A tryptophan projects from a helix of the target, an ABC transporter domain-containing protein from Spiralia, near strands bearing aliphatic side chains. The binder is a 63-residue minibinder. All structures and binding effects here are computed, and none is measured.

Target sequence: MHRAHGKMMRKLIDENELSTLNLQWWRSQIGFVSQEPILFDATIKENIAYGDTSREVPFDEIQEAAKNANIHDFIISLPQQYETNVGSKGTQLSGGQKQRIAIARALIRNPKVLLLDEATSALDTENERIVQEALDQISKGRTTIVIAHRLSTIQNSDRICVLRRGHIVESGKHDELLTLKGYYYRLAQANK

Starting binder: QHFPISIKDLIDLYKAYKDYLSPEEQEEFIELMEKLEEEEDKEVEDRALELLVKAIKRYYESQ

Predicted complex (target, then binder):
């Protein structure tokens, strides 16, 4: 049997189990950032650590994720820092601060793929800029899938996939997509 | 320098999220992988990623 028949590929796919550890590992390779993230009634530290429930995340890793998401300096400016509660009776956060905490959560497992689902669409201009800078930085070395109709661009991603209504309409690097002067190009111009 | 998702990685991701695809979507993914085994094709790869993204979103929305 050879690849031209397709039977080997179907047999490989039909192998009936992915061990529980392999399942959790593969799910850790996707970092998901939604438009309106949900922060739990918990501390900032606990909210970030939720990105990896398979272990007790070391505090140094929590801090590194927060630095990469551009939220660490804000956190340490708070009286209780990482122990600050952000739930119903806790400190009120801006949309951009919530989003950067969600970005830190998505980074905890060091994912190879980022899925950005209208990640800046609900933000005002200044918060959008701050979040976009964090997204640009963390996209280095990763594949980024962007679902947006008015989203700022992700310049540093190794591969950008632009989805509209469930379909990839363009994919490539930032400069390649700008050269095409298609949908990504028009999104980039519209957000200036 | 290269960060392509290999066919093996696509299959493993599919296995991790296939419960969030319909039977028709699952069969489509298998057919796309069979095509990629024969030759590289950007449109086929992109379509496989579309299905995985759909499954992943459904997984996270079910939380």
């Amino acid at each position: 049997m050879h690849r031209a028949h397709g039977k080997m590929m179907r047999k490989l796919i039909d192998e009936n189990e992915l061990s529980t550890l392999n399942l959790q590992w593969w799910r850790s390779q996707i970092g998901f950032v939604s438009q309106e993230p949900i922060l739990f009634d918990a501390t900032i530290k606990e909210n970030i650590a939720y990105g990896d429930t398979s272990r007790e995340v070391p505090f140094d890793e929590i801090q590194e994720a927060a630095k990469n998401a551009n939220i660490h300096d804000f956190i340490i400016s708070l009286p209780q820092q990482y122990e600050t509660n952000v739930g119903s009776k806790g400190t009120q956060l801006s949309g951009g601060q919530k989003q950067r905490i969600a970005i830190a959560r998505a980074l905890i497992r060091n994912p190879k793929v980022l899925l950005l689902d209208e990640a800046t669409s609900a933000l005002d201009t200044e918060n959008e800029r701050i979040v976009q800078e964090a997204l640009d930085q963390i996209s280095k070395g990763r594949t980024t899938i962007v679902i947006a109709h008015r989203l700022s661009t992700i310049q540093n991603s190794d591969r950008i996939c632009v989805l509209r209504r469930g379909h990839i309409v363009e994919s490539g690097k930032h400069d390649e997509l700008l050269t095409l002067k298609g949908y990504y190009y028009r999104l980039a111009q519209a957000n200036k | 320098q290269h960060f392509p998702i290999s066919i093996k990685d696509l299959i493993d991701l599919y296995k991790a999220y296939k419960d969030y695809l319909s039977p028709e979507e699952q069969e489509e993914f298998i057919e796309l992988m069979e095509k990629l085994e024969e030759e590289e094709d950007k449109e086929v790869e992109d379509r496989a990623l579309e299905l995985l993204v759909k499954a992943i979103k459904r997984y996270y929305e079910s939380q």

Changes are always to the binder, and each round is compared with the baseline, the best design so far.

## Round 1

The predicted outcome for D to G at position 12 is a large gain over the start. The starting binder has no reliable placement, whereas the variant settles with G12, in helix 1, grazing target L18 and W26. Removing a charged side chain probably lets the helix approach these hydrophobic residues. G12 enters the baseline.

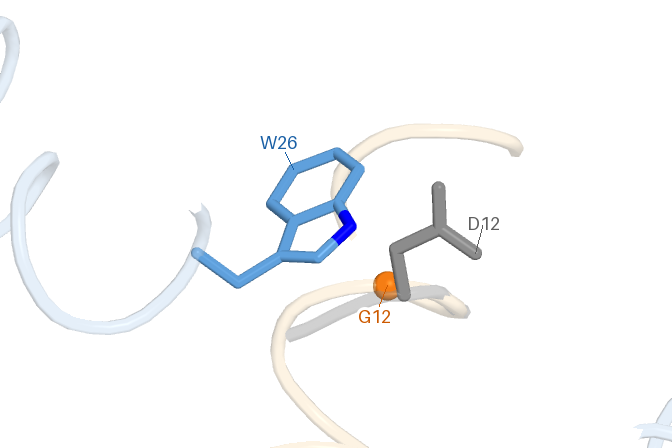
D to G at position 12 beside target W26, with the old side chain gray, the new orange and the target's residues blue. The close-ups each come from a single predicted structure, whose polar contacts are dashed; the text follows the consensus of the predictions, so the two can differ.

## Round 2

With P to L at position 4, the binder is predicted to associate far less readily. This loop residue moves from target R159 to D158. New contacts appear elsewhere, but binder M33, L49 and E50 lose target I13, I145 and G166, respectively. The cost may lie in this wider rearrangement. The baseline stands.

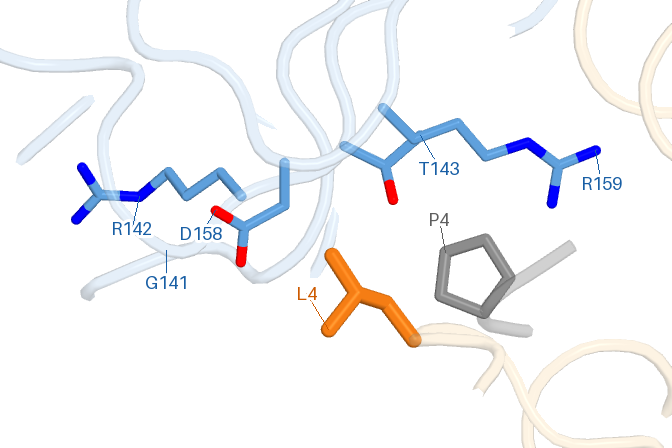
P to L at position 4, with target T143, D158 and R159.

## Round 3

For modelled binding, Y to R at position 14, A to Q at 16, E to Q at 31 and E to Y at 50 are together strongly detrimental. No reliable placement remains. In the baseline, binder Y14 rests on target I13, A16 makes a backbone hydrogen bond to target R27, and E50 hydrogen-bonds to target H167 and the I168 backbone. Binder E31 has no lasting contact. Blame cannot be assigned, and all four are dropped.

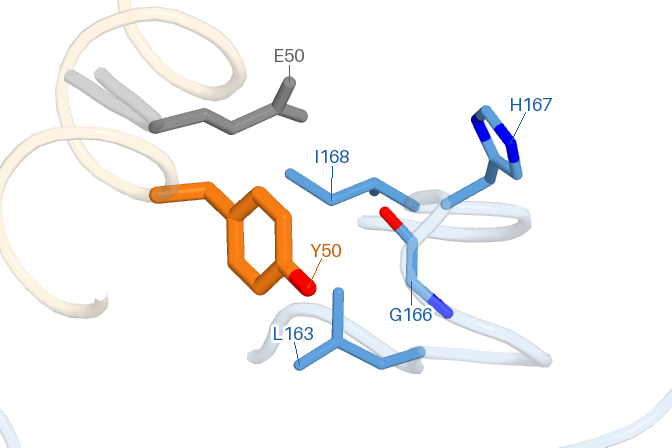
E to Y at position 50, with target L163, G166, H167 and I168.

## Round 4

With F to D at position 3 and I to L at 7, predicted binding gets worse. Binder F3 lies against target T143 and R159, while D3 finds no stable partner, despite a charge that might suit arginine. Binder L7 meets target M9 more fully than I7, but apparently cannot offset the missing ring. Neither change stays.

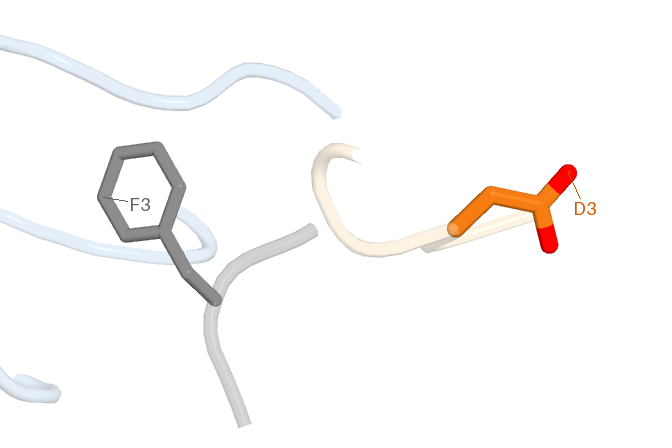
F to D at position 3, with the old binder overlaid on the new pose and no target residue close enough to draw.

## Round 5

For I to F at position 5 and K to R at 18, predicted binding is higher. Binder I5 only brushes target V113, while the larger F5 sits against it. Binder R18 gives up the lysine's salt bridge to target E17 and skims I13 and D14. Better hydrophobic contact is a plausible cause, though neither change is isolated. Both carry forward.

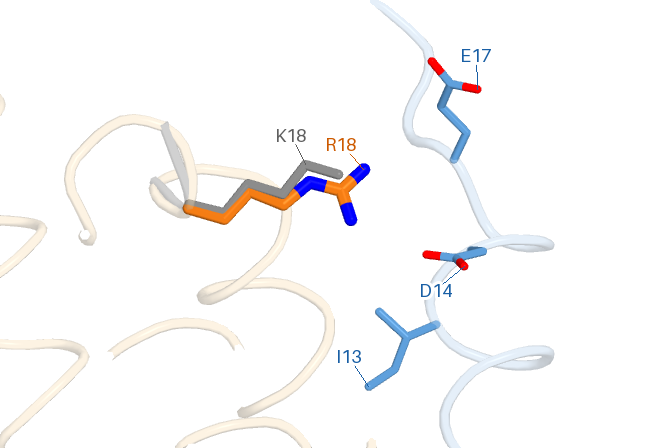
K to R at position 18, with target I13, D14 and E17.

## Round 6

The binder takes Q to S at position 1, F to L at 5, D to V at 9 and R to K at 18. Its predicted grip loosens greatly. Binder L5 only grazes target V113 and T143, and K18 loses touch with the target. Binder S1 brushes target D158, and V9 keeps the aspartate's contact with target W26. Weakening positions 5 and 18 may be responsible. The baseline is retained.

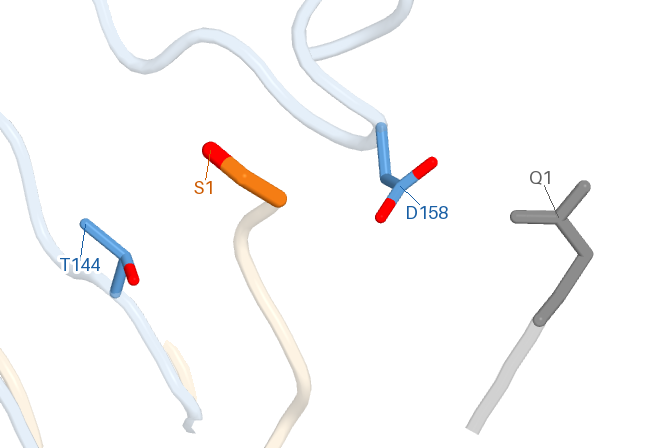
Q to S at position 1, with target T144 and D158 and the old binder overlaid on the new pose.

## Round 7

The computed outcome for L to F at position 13 is a gain. On helix 1, the leucine contacts target W26 and I30, and the phenylalanine adds Q29. Binder F5 also reaches target I145, and binder I11 reaches target M9. The broader ring likely covers the tryptophan patch better. F13 joins the baseline.

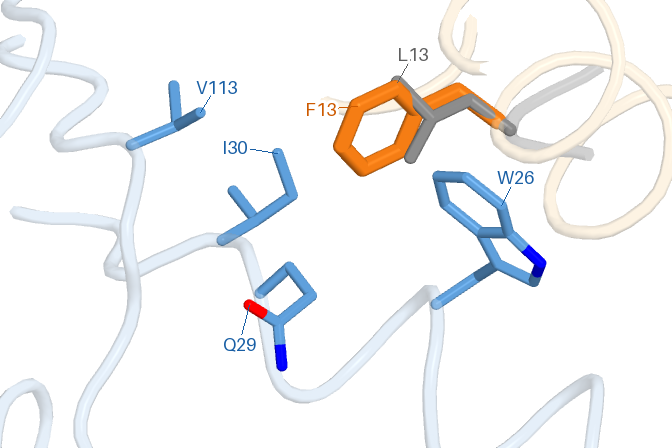
L to F at position 13, with target W26, Q29, I30 and V113.

## Round 8

With F to Y at position 5, the binder is expected to associate about as readily as before. The ring leaves target V113 and I145 for R159 and C161, hydrogen-bonding to R159. A polar contact seems to compensate for lost hydrophobic ones. F5 stays.

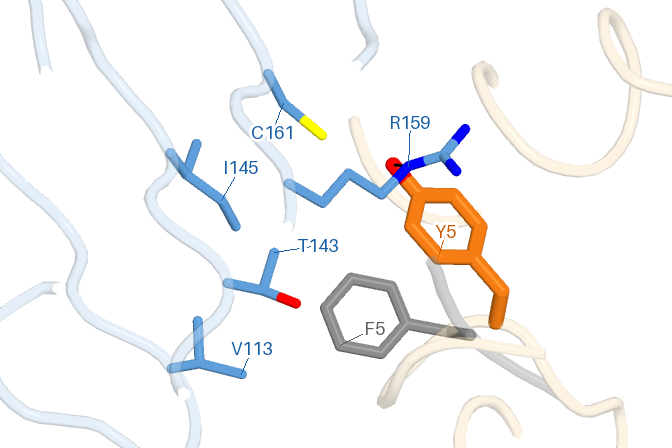
F to Y at position 5, with target V113, I145, R159 and C161.

## Round 9

D to F at position 9 is predicted to be strongly detrimental. Binder D9, in helix 1, only skims target W26. F9 engages it fully, but binder F5 loses target I145. These contacts hardly explain so large a drop, but more contact with the tryptophan is evidently no guarantee of improvement. D9 remains.

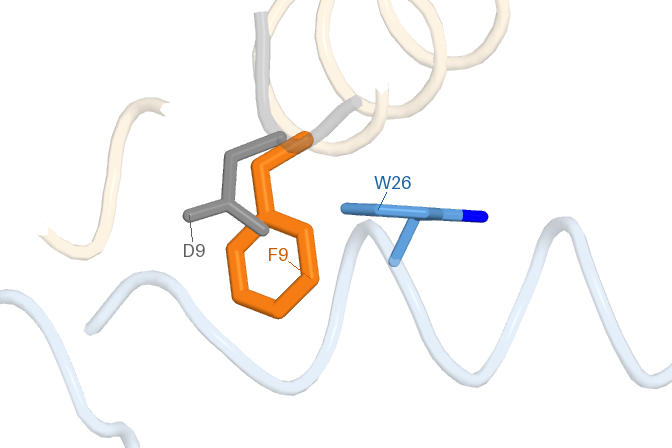
D to F at position 9, with target W26.

## Round 10

When it comes to K to I at position 15, modelled binding gets worse. Both side chains touch target I13 and N16, and the isoleucine adds E17, but only the lysine hydrogen-bonds to the target L12 backbone. An exposed carbonyl there probably favors a donor, which a hydrocarbon cannot supply. K15 is kept.

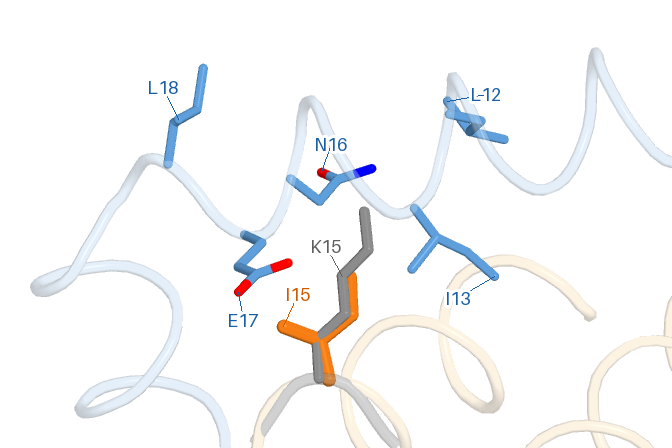
K to I at position 15, with target L12, I13, N16 and E17.

## Round 11

For E to A at position 27, E to K at 34, Y to H at 59 and Y to L at 60, predicted binding is much lower. Both helix 2 glutamates lose salt bridges to target R10, and K34 puts a positive charge beside it. Binder H59 keeps only slight contact with target R27, while L60 still meets target F32. Electrostatics is the likeliest cause, though untested alone. The set is discarded.

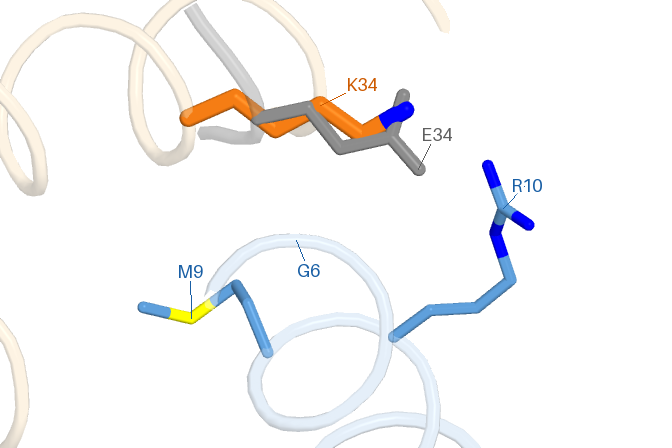
E to K at position 34, with target G6, M9 and R10.

## Round 12

Changing I to V at position 7 and E to K at 37 loosens the predicted grip. The shorter V7 loses a faint contact with target M9. Binder K37 keeps the glutamate's contact with M9 but loses target H5, and binder I11 leaves target M9 and I13. Coverage of this target helix seems to suffer overall. Neither change is kept.

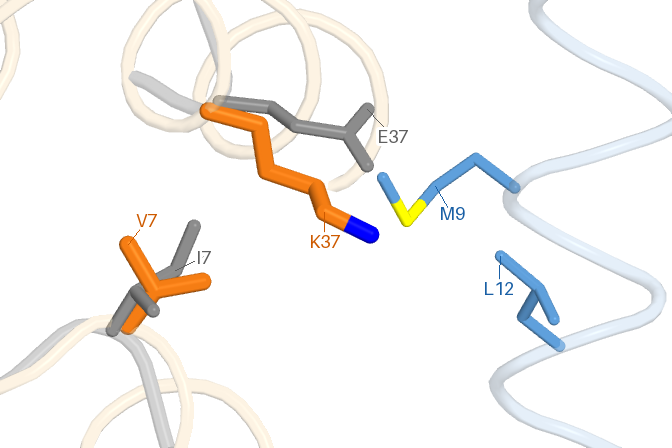
E to K at position 37 and I to V at 7, with target M9 and L12 and the old binder overlaid on the new pose.

## Round 13

The predicted outcome for P to L at position 4, E to P at 40, E to H at 45 and Y to F at 60 is a gain. Binder L4 keeps the proline's contacts with target T143, R159 and C161, adding I145 and a backbone hydrogen bond to R159. Leucine has a backbone NH, which proline lacks. Binder F60 adds target I30 to F32, while positions 40 and 45 make no lasting contact before or after.

No single change can be credited. L4 fared badly in round 2, so its value apparently depends on the surrounding sequence. All four carry forward.

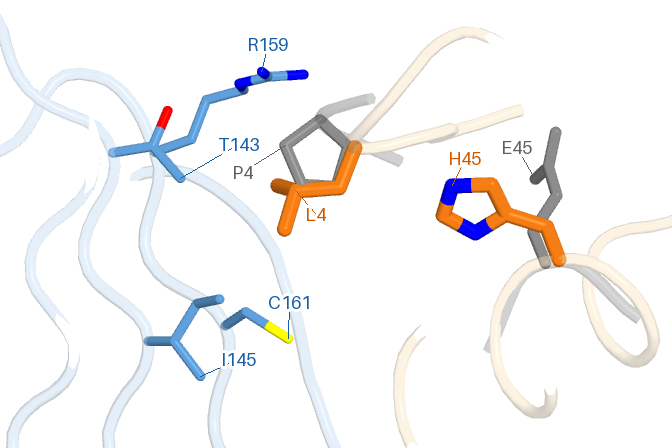
P to L at position 4 and E to H at 45, with target T143, I145, R159 and C161.

## Round 14

With R to H at position 18 and E to T at 50, the binder is predicted to associate less readily. Binder H18 loses the arginine's hydrogen bond to the target I13 backbone. Binder T50 merely grazes target L163, G166 and I168, without the glutamate's hydrogen bonds to H167 and I168. Both replacements may simply be too short. The baseline holds.

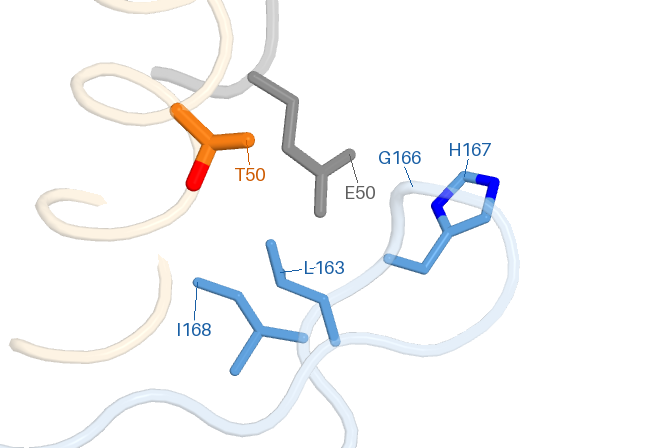
E to T at position 50, with target L163, G166, H167 and I168.

## Round 15

K to L at position 15 and Y to V at 17 are together strongly detrimental to computed binding. Binder L15 loses the lysine's hydrogen bonds to the target L12 and N16 backbones, echoing round 10. Binder Y17 spans target R27 and I30, which the small V17 no longer reaches. Both losses probably contribute, and both changes are dropped.

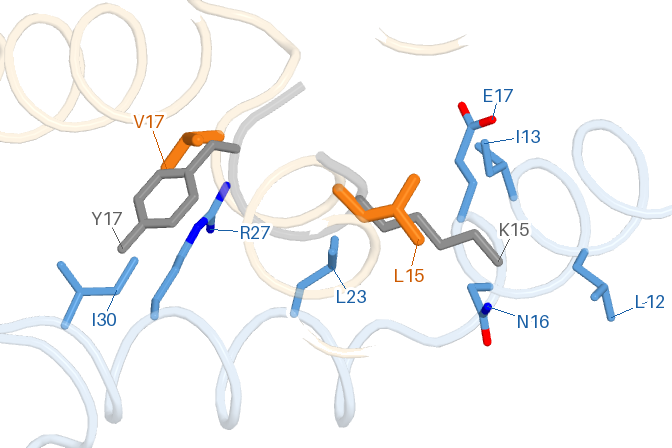
K to L at position 15 and Y to V at 17, with target L12, I13, N16, R27 and I30.

## Round 16

With F to R at position 60, predicted binding stays about where it was. This helix 3 residue keeps target F32, loses I30 and brings a like charge near target R109. Meanwhile, binder E61 no longer sits close to the similarly charged target D117, so the effects may cancel. F60 stays.

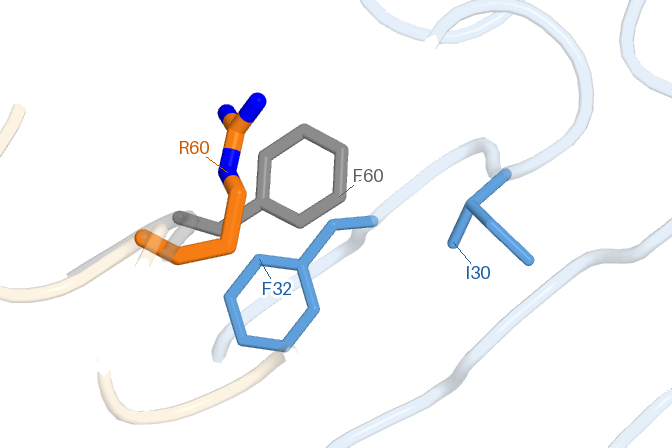
F to R at position 60, with target I30 and F32.

## What the predictions favor

The best design comes from round 13, with a confidently modelled interface and far better predicted binding than the start.

Final binder: QHFLFSIKDLIGFYKAYRDYLSPEEQEEFIELMEKLEEEPDKEVHDRALELLVKAIKRYFESQ

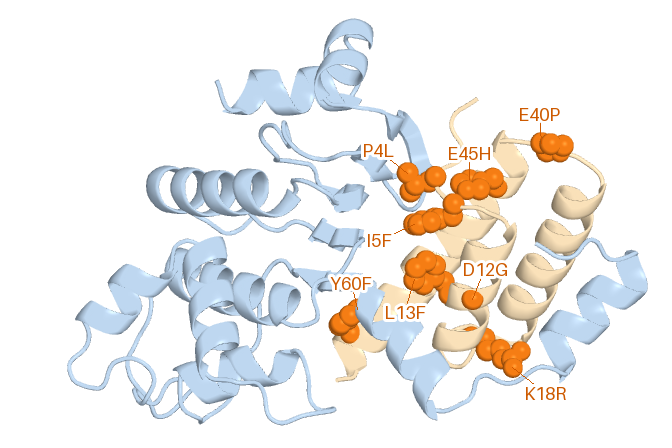
The final complex, with the target pale blue, the binder pale orange and side chains that differ from the start as orange spheres.

Around target W26 and I30, the predictions favor glycine at binder position 12 and phenylalanine at 13, the two gains tested alone. Binder K15 suits the backbone near target L12. With less direct evidence, they favor aromatics at binder positions 3, 5 and 17, arginine at 18, and L4 against the target strands in the final sequence. They also favor glutamates at 27 and 34 facing target R10, and at 50 facing target H167. Binder V53 and I56 cover target L115 but are untested, while position 60 tolerates arginine.

The models argue against phenylalanine at binder position 9, aliphatic residues at 15, positive charge beside target R10, and shortening side chains that reach the target's backbone.